The binder in this series covered a patch of a Methanobacteriaceae flavodoxin where neighbouring loops and a helical segment present aromatic and aliphatic side chains, bordered by accessible backbone and several basic residues.

Target sequence: MKTAIIYVSSHHGNTKKVLDVMAYSNDIDLLKISEAKKTDFSVYDAIGFASGIYFHKFHKGIEKLASEIDLTGKKVFTVYTCGINYINYARGIQKTIRSQDCEFIGGFSCRGYDTYGFFEKIGGIAKNHPNEKDFRKAREFIKNNLR

The starting design was a helical minibinder of 71 residues: SLQEELEDKEELRAEILALMRKFLRTIRKLLAGGLKSKKARASLKEIKANYKKLQGLARGVKAIIEEKRAQ

The two are predicted to dock like this:
């Protein structure tokens, strides 16, 4: 199953670390927003949307692409990392995905070392994340949904 | 698994509680300084607001843990 994951990863690279694990030994292309804008998605069977969570939301550029790319007939999923993961921060983008004629196949999330804003003053949170347990769960998500 | 999910939430709650302890130490330091400056009073106001947010998050995580344990 040929897969593209469109992503933004900043700060400590938490999301990219997870995506590199997902892509290892799999037919997955990791595309930055700028690359995605120049990509013919007709060749992909599945599309993932990935970002870190800041201000309790997905990156706006990723949300915009989820509304603009023709997802018809594709399998679609979300990936995010956050410092505190007690609610579904992808609810908005997942609603946008489900409003299209595609198959939403699930979302993956884990904690990631977060020193943004408030957390900067106290040395951050989730310093031991992503960790090997998180990476195992990420590999399981790919195996269960894209193979 | 449910056991792994509980462990992850317990870890999260422990980290939030540890952050709350750090804020309490900072509050004690500001109070020991006497709150004479505008900067010290502004810092205390900001830290107390952030502490209240952490309390809310800790309660939310505790509720999730209790819900999962009841399953």
């Amino acid at each position: 199953m040929k897969t593209a994951i469109i992503y933004v990863s900043s700060h400590h690279g938490n999301t990219k670390k997870v995506l590199d694990v997902m892509a290892y030994s799999n037919d997955i292309d990791l595309l930055k927003i700028s690359e995605a804008k120049k990509t013919d998605f007709s060749v992909y069977d599945a599309i993932g949307f990935a970002s870190g969570i800041y201000f309790h939301k997905f990156h706006k550029g990723i949300e915009k692409l989820a509304s603009e790319i023709d997802l018809t007939g594709k399998k679609v999923f979300t990936v995010y990392t956050c410092g505190i993961n007690y609610i579904n921060y992808a609810r908005g983008i997942q609603k946008t995905i489900r409003s299209q004629d595609c198959e939403f196949i699930g979302g993956f999330s884990c904690r990631g070392y977060d020193t943004y804003g408030f957390f900067e003053k106290i040395g951050g949170i989730a310093k031991n994340h992503p960790n090997e347990k998180d990476f195992r769960k990420a590999r399981e998500f790919i195996k269960n949904n894209l193979r | 698994s449910l056991q792994e999910e509980l462990e992850d939430k317990e870890e999260l709650r422990a980290e939030i509680l540890a952050l709350m302890r750090k804020f309490l130490r900072t509050i004690r330091k500001l109070l020991a300084g006497g709150l004479k400056s505008k900067k010290a009073r502004a810092s205390l106001k900001e830290i107390k607001a952030n502490y209240k947010k952490l309390q809310g998050l800790a309660r939310g995580v505790k509720a999730i843990i209790e819900e999962k344990r009841a399953q």

All structures and effects on binding were computed rather than measured, and may be mistaken. Each variant was made from the best design so far, the incumbent, and compared with it.

## Variant 1: E4K/L19F

E4K/L19F, both in binder helix 1, scored below the starting design, which remained the incumbent. One edit reversed a charge and the other enlarged a hydrophobic side chain. Neither design could be placed reliably on the target, so contacts could not explain the result.

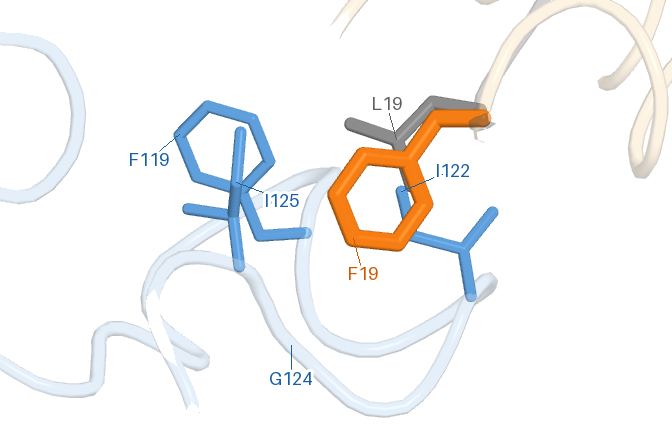
L19F near target Phe119, Ile122, Gly124 and Ile125, with the old side chain gray, the new one orange and target residues blue. Dashes in these pictures mark polar contacts in a single prediction; the text counts only contacts that most of the models share.

## Variant 2: L19K/I47F

L19K/I47F was predicted to improve binding, and both edits were carried forward. The binder now adopted a defined pose, with Lys19 in helix 1 hydrogen bonding to the backbone of target Ile122, Gly123 and Gly124. Binder Phe47, in helix 2, made no consistent contact. A lysine amine suits exposed backbone carbonyls and may have anchored the helix, but neither edit was tested alone.

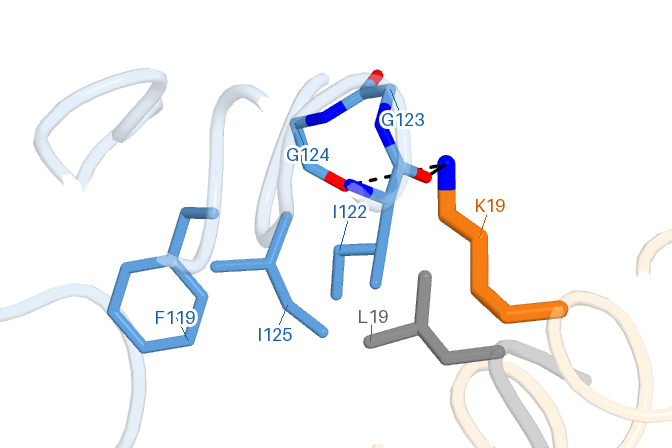
L19K with target Phe119 and Ile122 through Ile125.

## Variant 3: L57H

With L57H, in helix 2, the modelled interaction got stronger, giving a new incumbent. Leucine had rested against target Ile84; histidine kept that contact and added a hydrogen bond to target Tyr86. Binder Lys9 and Val61 also came against Tyr86, although Lys9 lost a hydrogen bond to target Asn85. A polar ring probably suited this site because it could engage both the aliphatic side chain and the tyrosine.

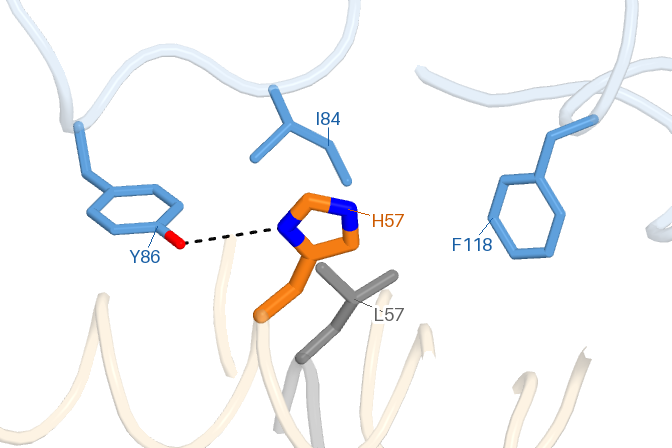
L57H with target Ile84, Tyr86 and Phe118.

## Variant 4: H57Y

H57Y was predicted to be neutral, so histidine stayed. The larger ring lay against target Ile84, Tyr86, Phe118 and Phe119, but the hydrogen bond to Tyr86 disappeared, as did the contact of binder Lys9 with that residue. Broader packing may have just offset these losses.

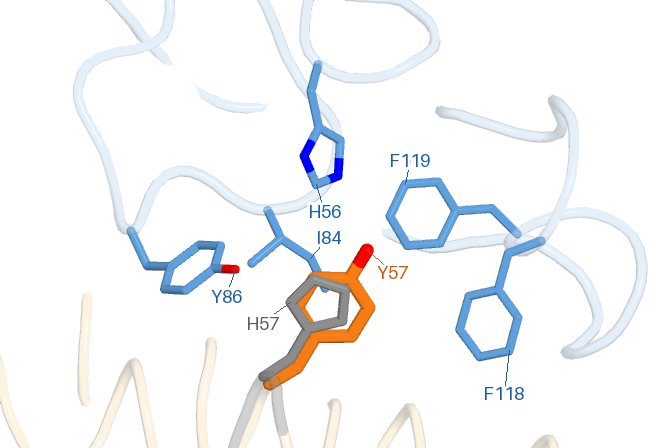
H57Y with target His56, Ile84, Tyr86, Phe118 and Phe119.

## Variant 5: K9Y

K9Y, in helix 1, left predicted binding unchanged and was not kept. Lysine had hydrogen bonded to the backbone of target Asn85 while leaning on target Tyr86, and tyrosine retained only the latter contact. Either that bond contributed little or aromatic packing compensated for it.

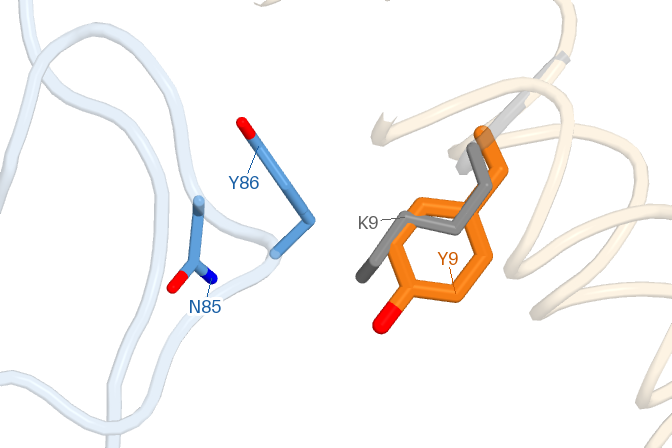
K9Y beside target Asn85 and Tyr86.

## Variant 6: G56A

G56A scored level with the incumbent and was set aside. Glycine and alanine alike only grazed target Tyr86 from this position in helix 2. Alanine generally favors a helix more than glycine does, but no advantage was apparent here.

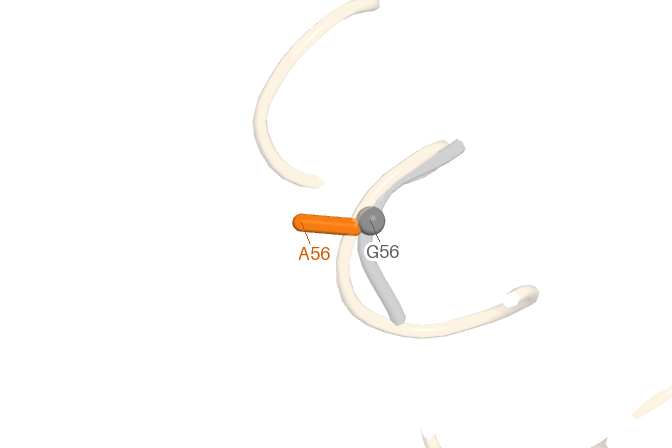
G56A, with no target residue close enough to be drawn.

## Variant 7: L54F

L54F, in helix 2, was predicted to be beneficial and joined the incumbent. Leucine had contacted target Phe118 and Ile122, whereas phenylalanine reached Ile84, Phe119 and Ile125. The surrounding packing shifted too: binder Leu12 met target Tyr86, and binder Phe23 and Glu46 met target Phe118, while binder Ile16 and Lys53 left target Ile84 and Phe118, respectively. The larger ring plausibly filled the hydrophobic space between the target's loops and helix more completely.

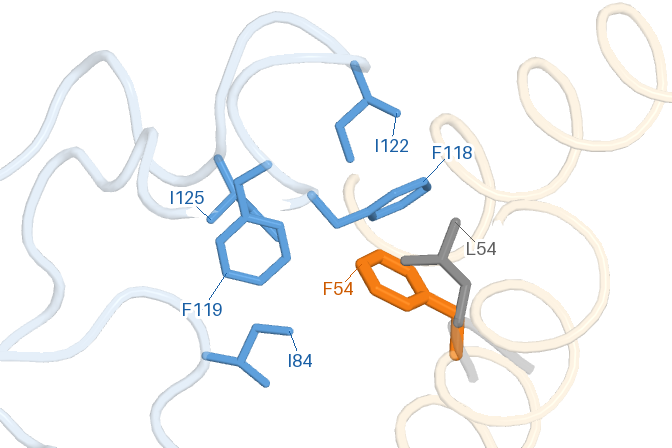
L54F among target Ile84, Phe118, Phe119, Ile122 and Ile125.

## Variant 8: F23I

F23I, in helix 1, scored above the incumbent and replaced it. Phenylalanine had touched target Phe118 and Ile122, and isoleucine kept only Phe118. Binder Lys22, however, now lay against Ile122 and hydrogen bonded to its backbone, while binder Phe47 moved from Ile122 to target Lys121. Binder Leu12 and Phe54 lost contact with target Tyr86 and Ile125, respectively. A smaller hydrophobic side chain may have let its neighbours settle more favorably.

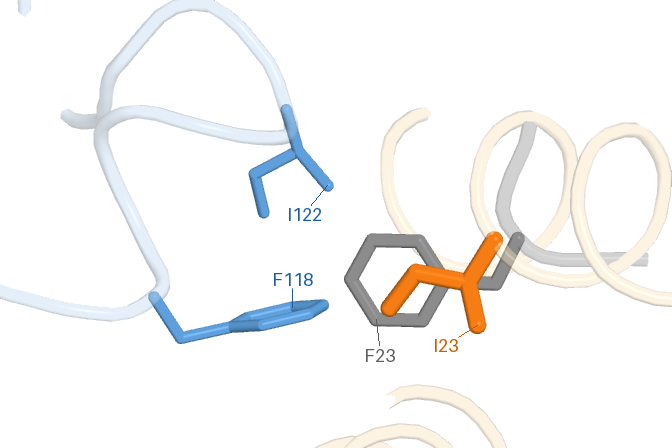
F23I with target Phe118 and Ile122.

## Variant 9: K9Y/G60D

After K9Y/G60D, predicted binding was unchanged, and neither edit was retained. Binder Tyr9 again kept the contact with target Tyr86 and gave up the backbone hydrogen bond to target Asn85. In helix 2, where glycine had scarcely reached Tyr86, binder Asp60 packed against it and formed a hydrogen bond. Binder Leu12 also returned to that ring. These additions brought no evident net benefit.

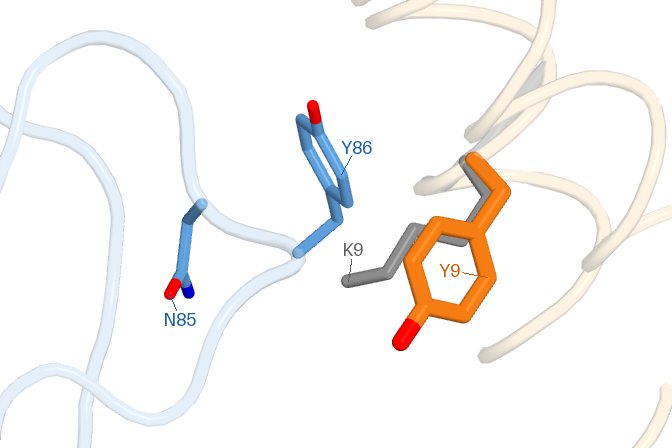
K9Y, one edit of the pair, with target Asn85 and Tyr86.

## Variant 10: E46D

E46D, in helix 2, was predicted to be neutral, and the incumbent stood. The shorter acid preserved the salt bridge to target Lys121 and the contact with target Phe118, but no longer packed along the lysine. Binder Phe54 gained a contact with Phe118. Side-chain length seemed to matter little while the charge pair survived.

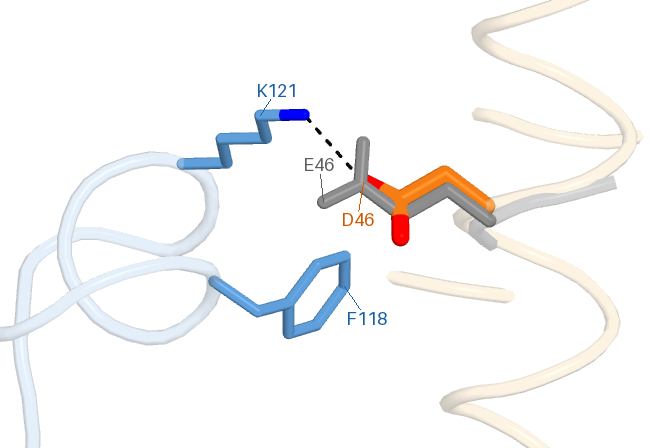
E46D with target Phe118 and Lys121.

## Variant 11: I64T

I64T made the modelled interaction neither stronger nor weaker and was dropped. Isoleucine, late in helix 2, had rested on target Tyr86, which the smaller, more polar threonine only brushed. This suggested that the contact was peripheral.

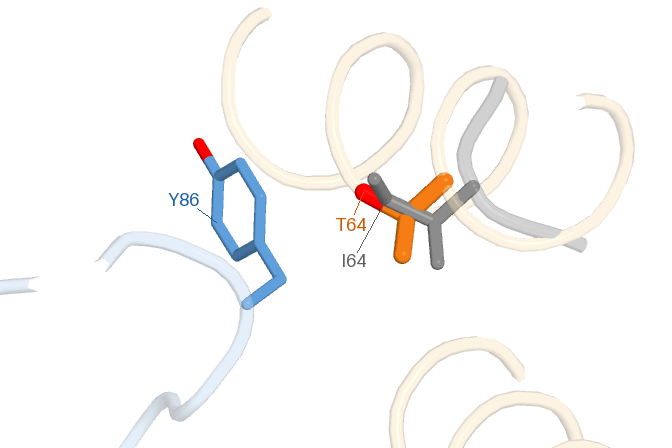
I64T near target Tyr86.

## Variant 12: I23N

I23N was predicted to be strongly deleterious, and isoleucine was retained. Asparagine all but lost the contact with target Phe118, and binder Phe54 came away from target Ile84. An amide is costly to shield from water without a hydrogen-bond partner, which probably made it a poor neighbour for the phenyl ring. Together with F23I, this pointed to a preference for a medium-sized hydrophobic residue at binder position 23.

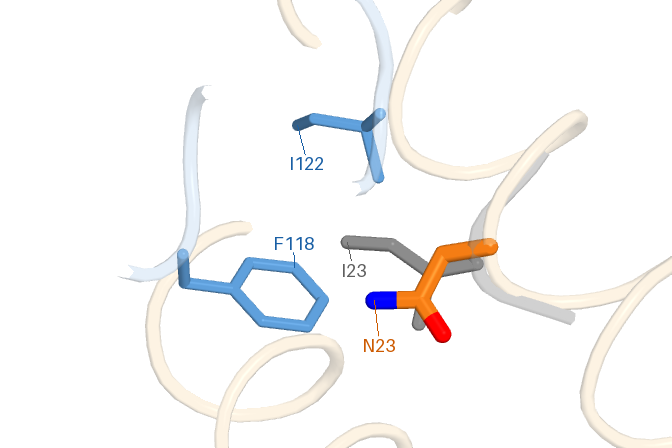
I23N with target Phe118 and Ile122.

## Variant 13: V61A

V61A, in helix 2, scored about the same as the incumbent and was not adopted. Alanine hardly reached target Tyr86, against which valine had packed. Binder Leu12 replaced binder Lys9 on that ring, and binder Phe54 shifted from target Ile84 to Phe118. Since the Ile84 contact was lost here without evident penalty, its loss alone was unlikely to explain the I23N result.

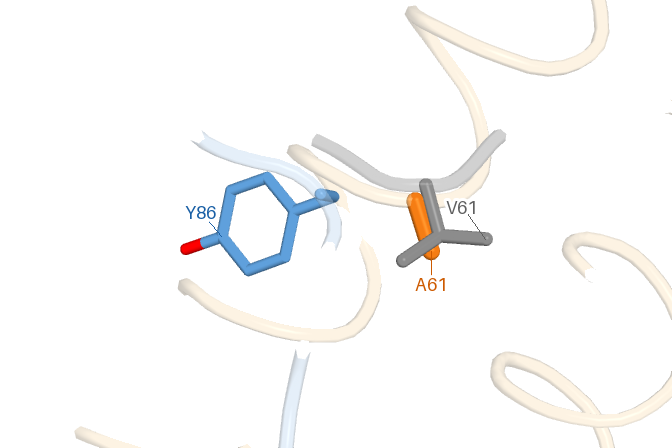
V61A near target Tyr86.

## Variant 14: K9R/N50S

K9R/N50S was predicted to impair binding, so both edits were discarded. Binder Arg9 kept the backbone hydrogen bond to target Asn85 but no longer lay against target Tyr86. In helix 2, binder Ser50 contacted target Phe118, as asparagine had. Lost packing at position 9 or reduced bulk at position 50 could have contributed, but the pairing left the cause unresolved.

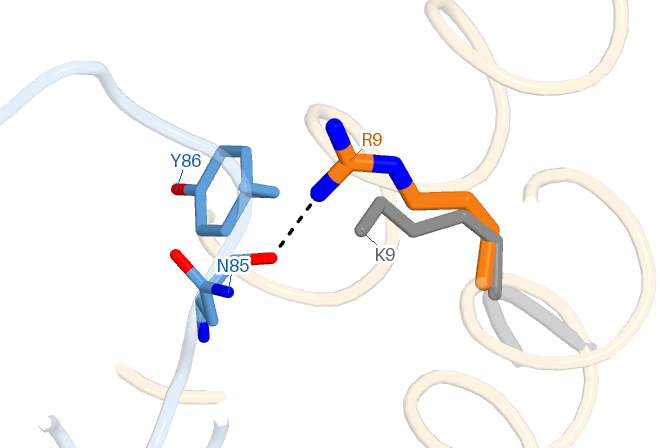
K9R with target Asn85 and Tyr86.

## Variant 15: G60A

With G60A, predicted binding was unchanged, and glycine stayed. The added methyl group turned a glancing approach to target Tyr86 into packing. Binder Leu12 also met Tyr86, and binder Glu11 formed a salt bridge with target Arg111. The contacts did not explain why these gains made no difference.

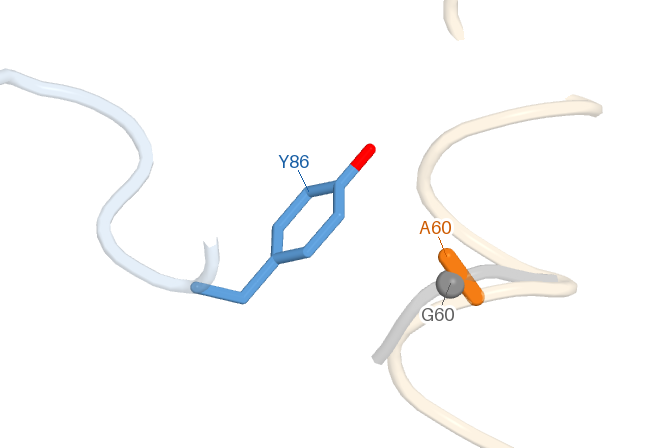
G60A beside target Tyr86.

## Variant 16: F47Y

F47Y was predicted to be neutral and was not carried forward. Phenylalanine had contacted target Phe118 and Lys121, while tyrosine contacted only Phe118. The ring common to both apparently sufficed, with the hydroxyl finding no partner on the target.

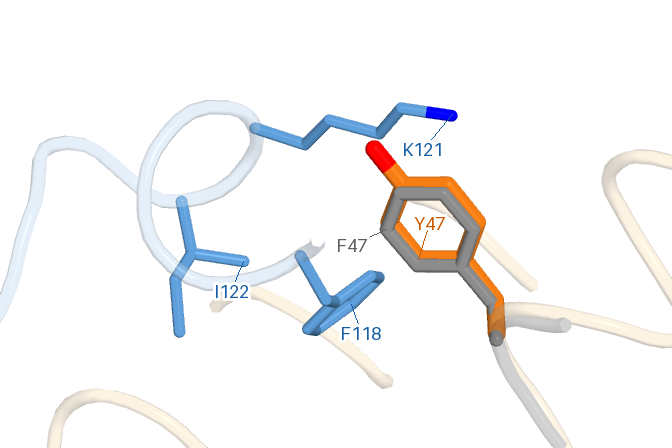
F47Y with target Phe118, Lys121 and Ile122.

## The final design and the target's preferences

Variant 8 was the best design overall. It carried L19K/F23I/I47F/L54F/L57H and scored far above the start, with a confidently predicted interface.

Final sequence: SLQEELEDKEELRAEILAKMRKILRTIRKLLAGGLKSKKARASLKEFKANYKKFQGHARGVKAIIEEKRAQ

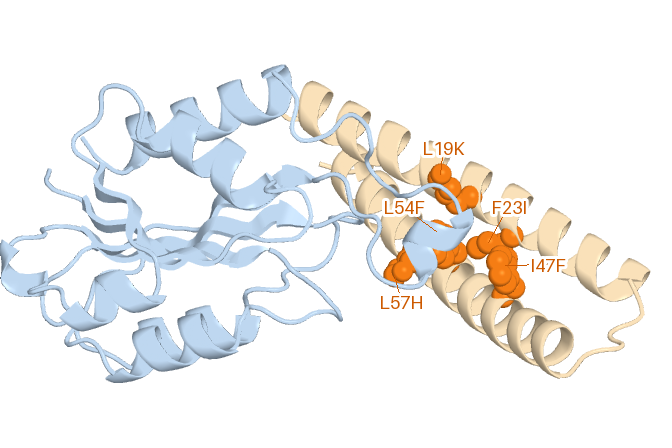
The whole final complex, with the target pale blue, the binder pale orange and side chains that differ from the start as orange spheres.

The predictions favored a hydrophobic centre over target Ile84, Phe118, Phe119 and Ile122. On the binder, this meant phenylalanine rather than leucine at position 54 and a medium-sized aliphatic residue such as isoleucine at 23, with phenylalanine or tyrosine serving equally at 47. At binder position 57 they favored a ring reaching both target Ile84 and Tyr86, either histidine or tyrosine.

Polar contacts surrounded this centre in the model. Binder Lys19, introduced together with Phe47, hydrogen bonded to the target backbone at Ile122 and Gly124, and binder Lys22 did so at Ile122. Either acid at binder position 46 paired with target Lys121. Binder Glu4, Glu7, Asp8 and Glu15 formed salt bridges with a basic edge made of target Arg111, Lys133, Arg136 and Lys137, although their individual contributions were not isolated. Binder positions 56, 60, 61 and 64, around target Tyr86, tolerated the edits tried without benefiting from them.

The predictions argued against the pairs E4K/L19F and K9R/N50S, and most strongly against a polar residue such as asparagine at binder position 23, where target Phe118 appeared to need a hydrophobic partner.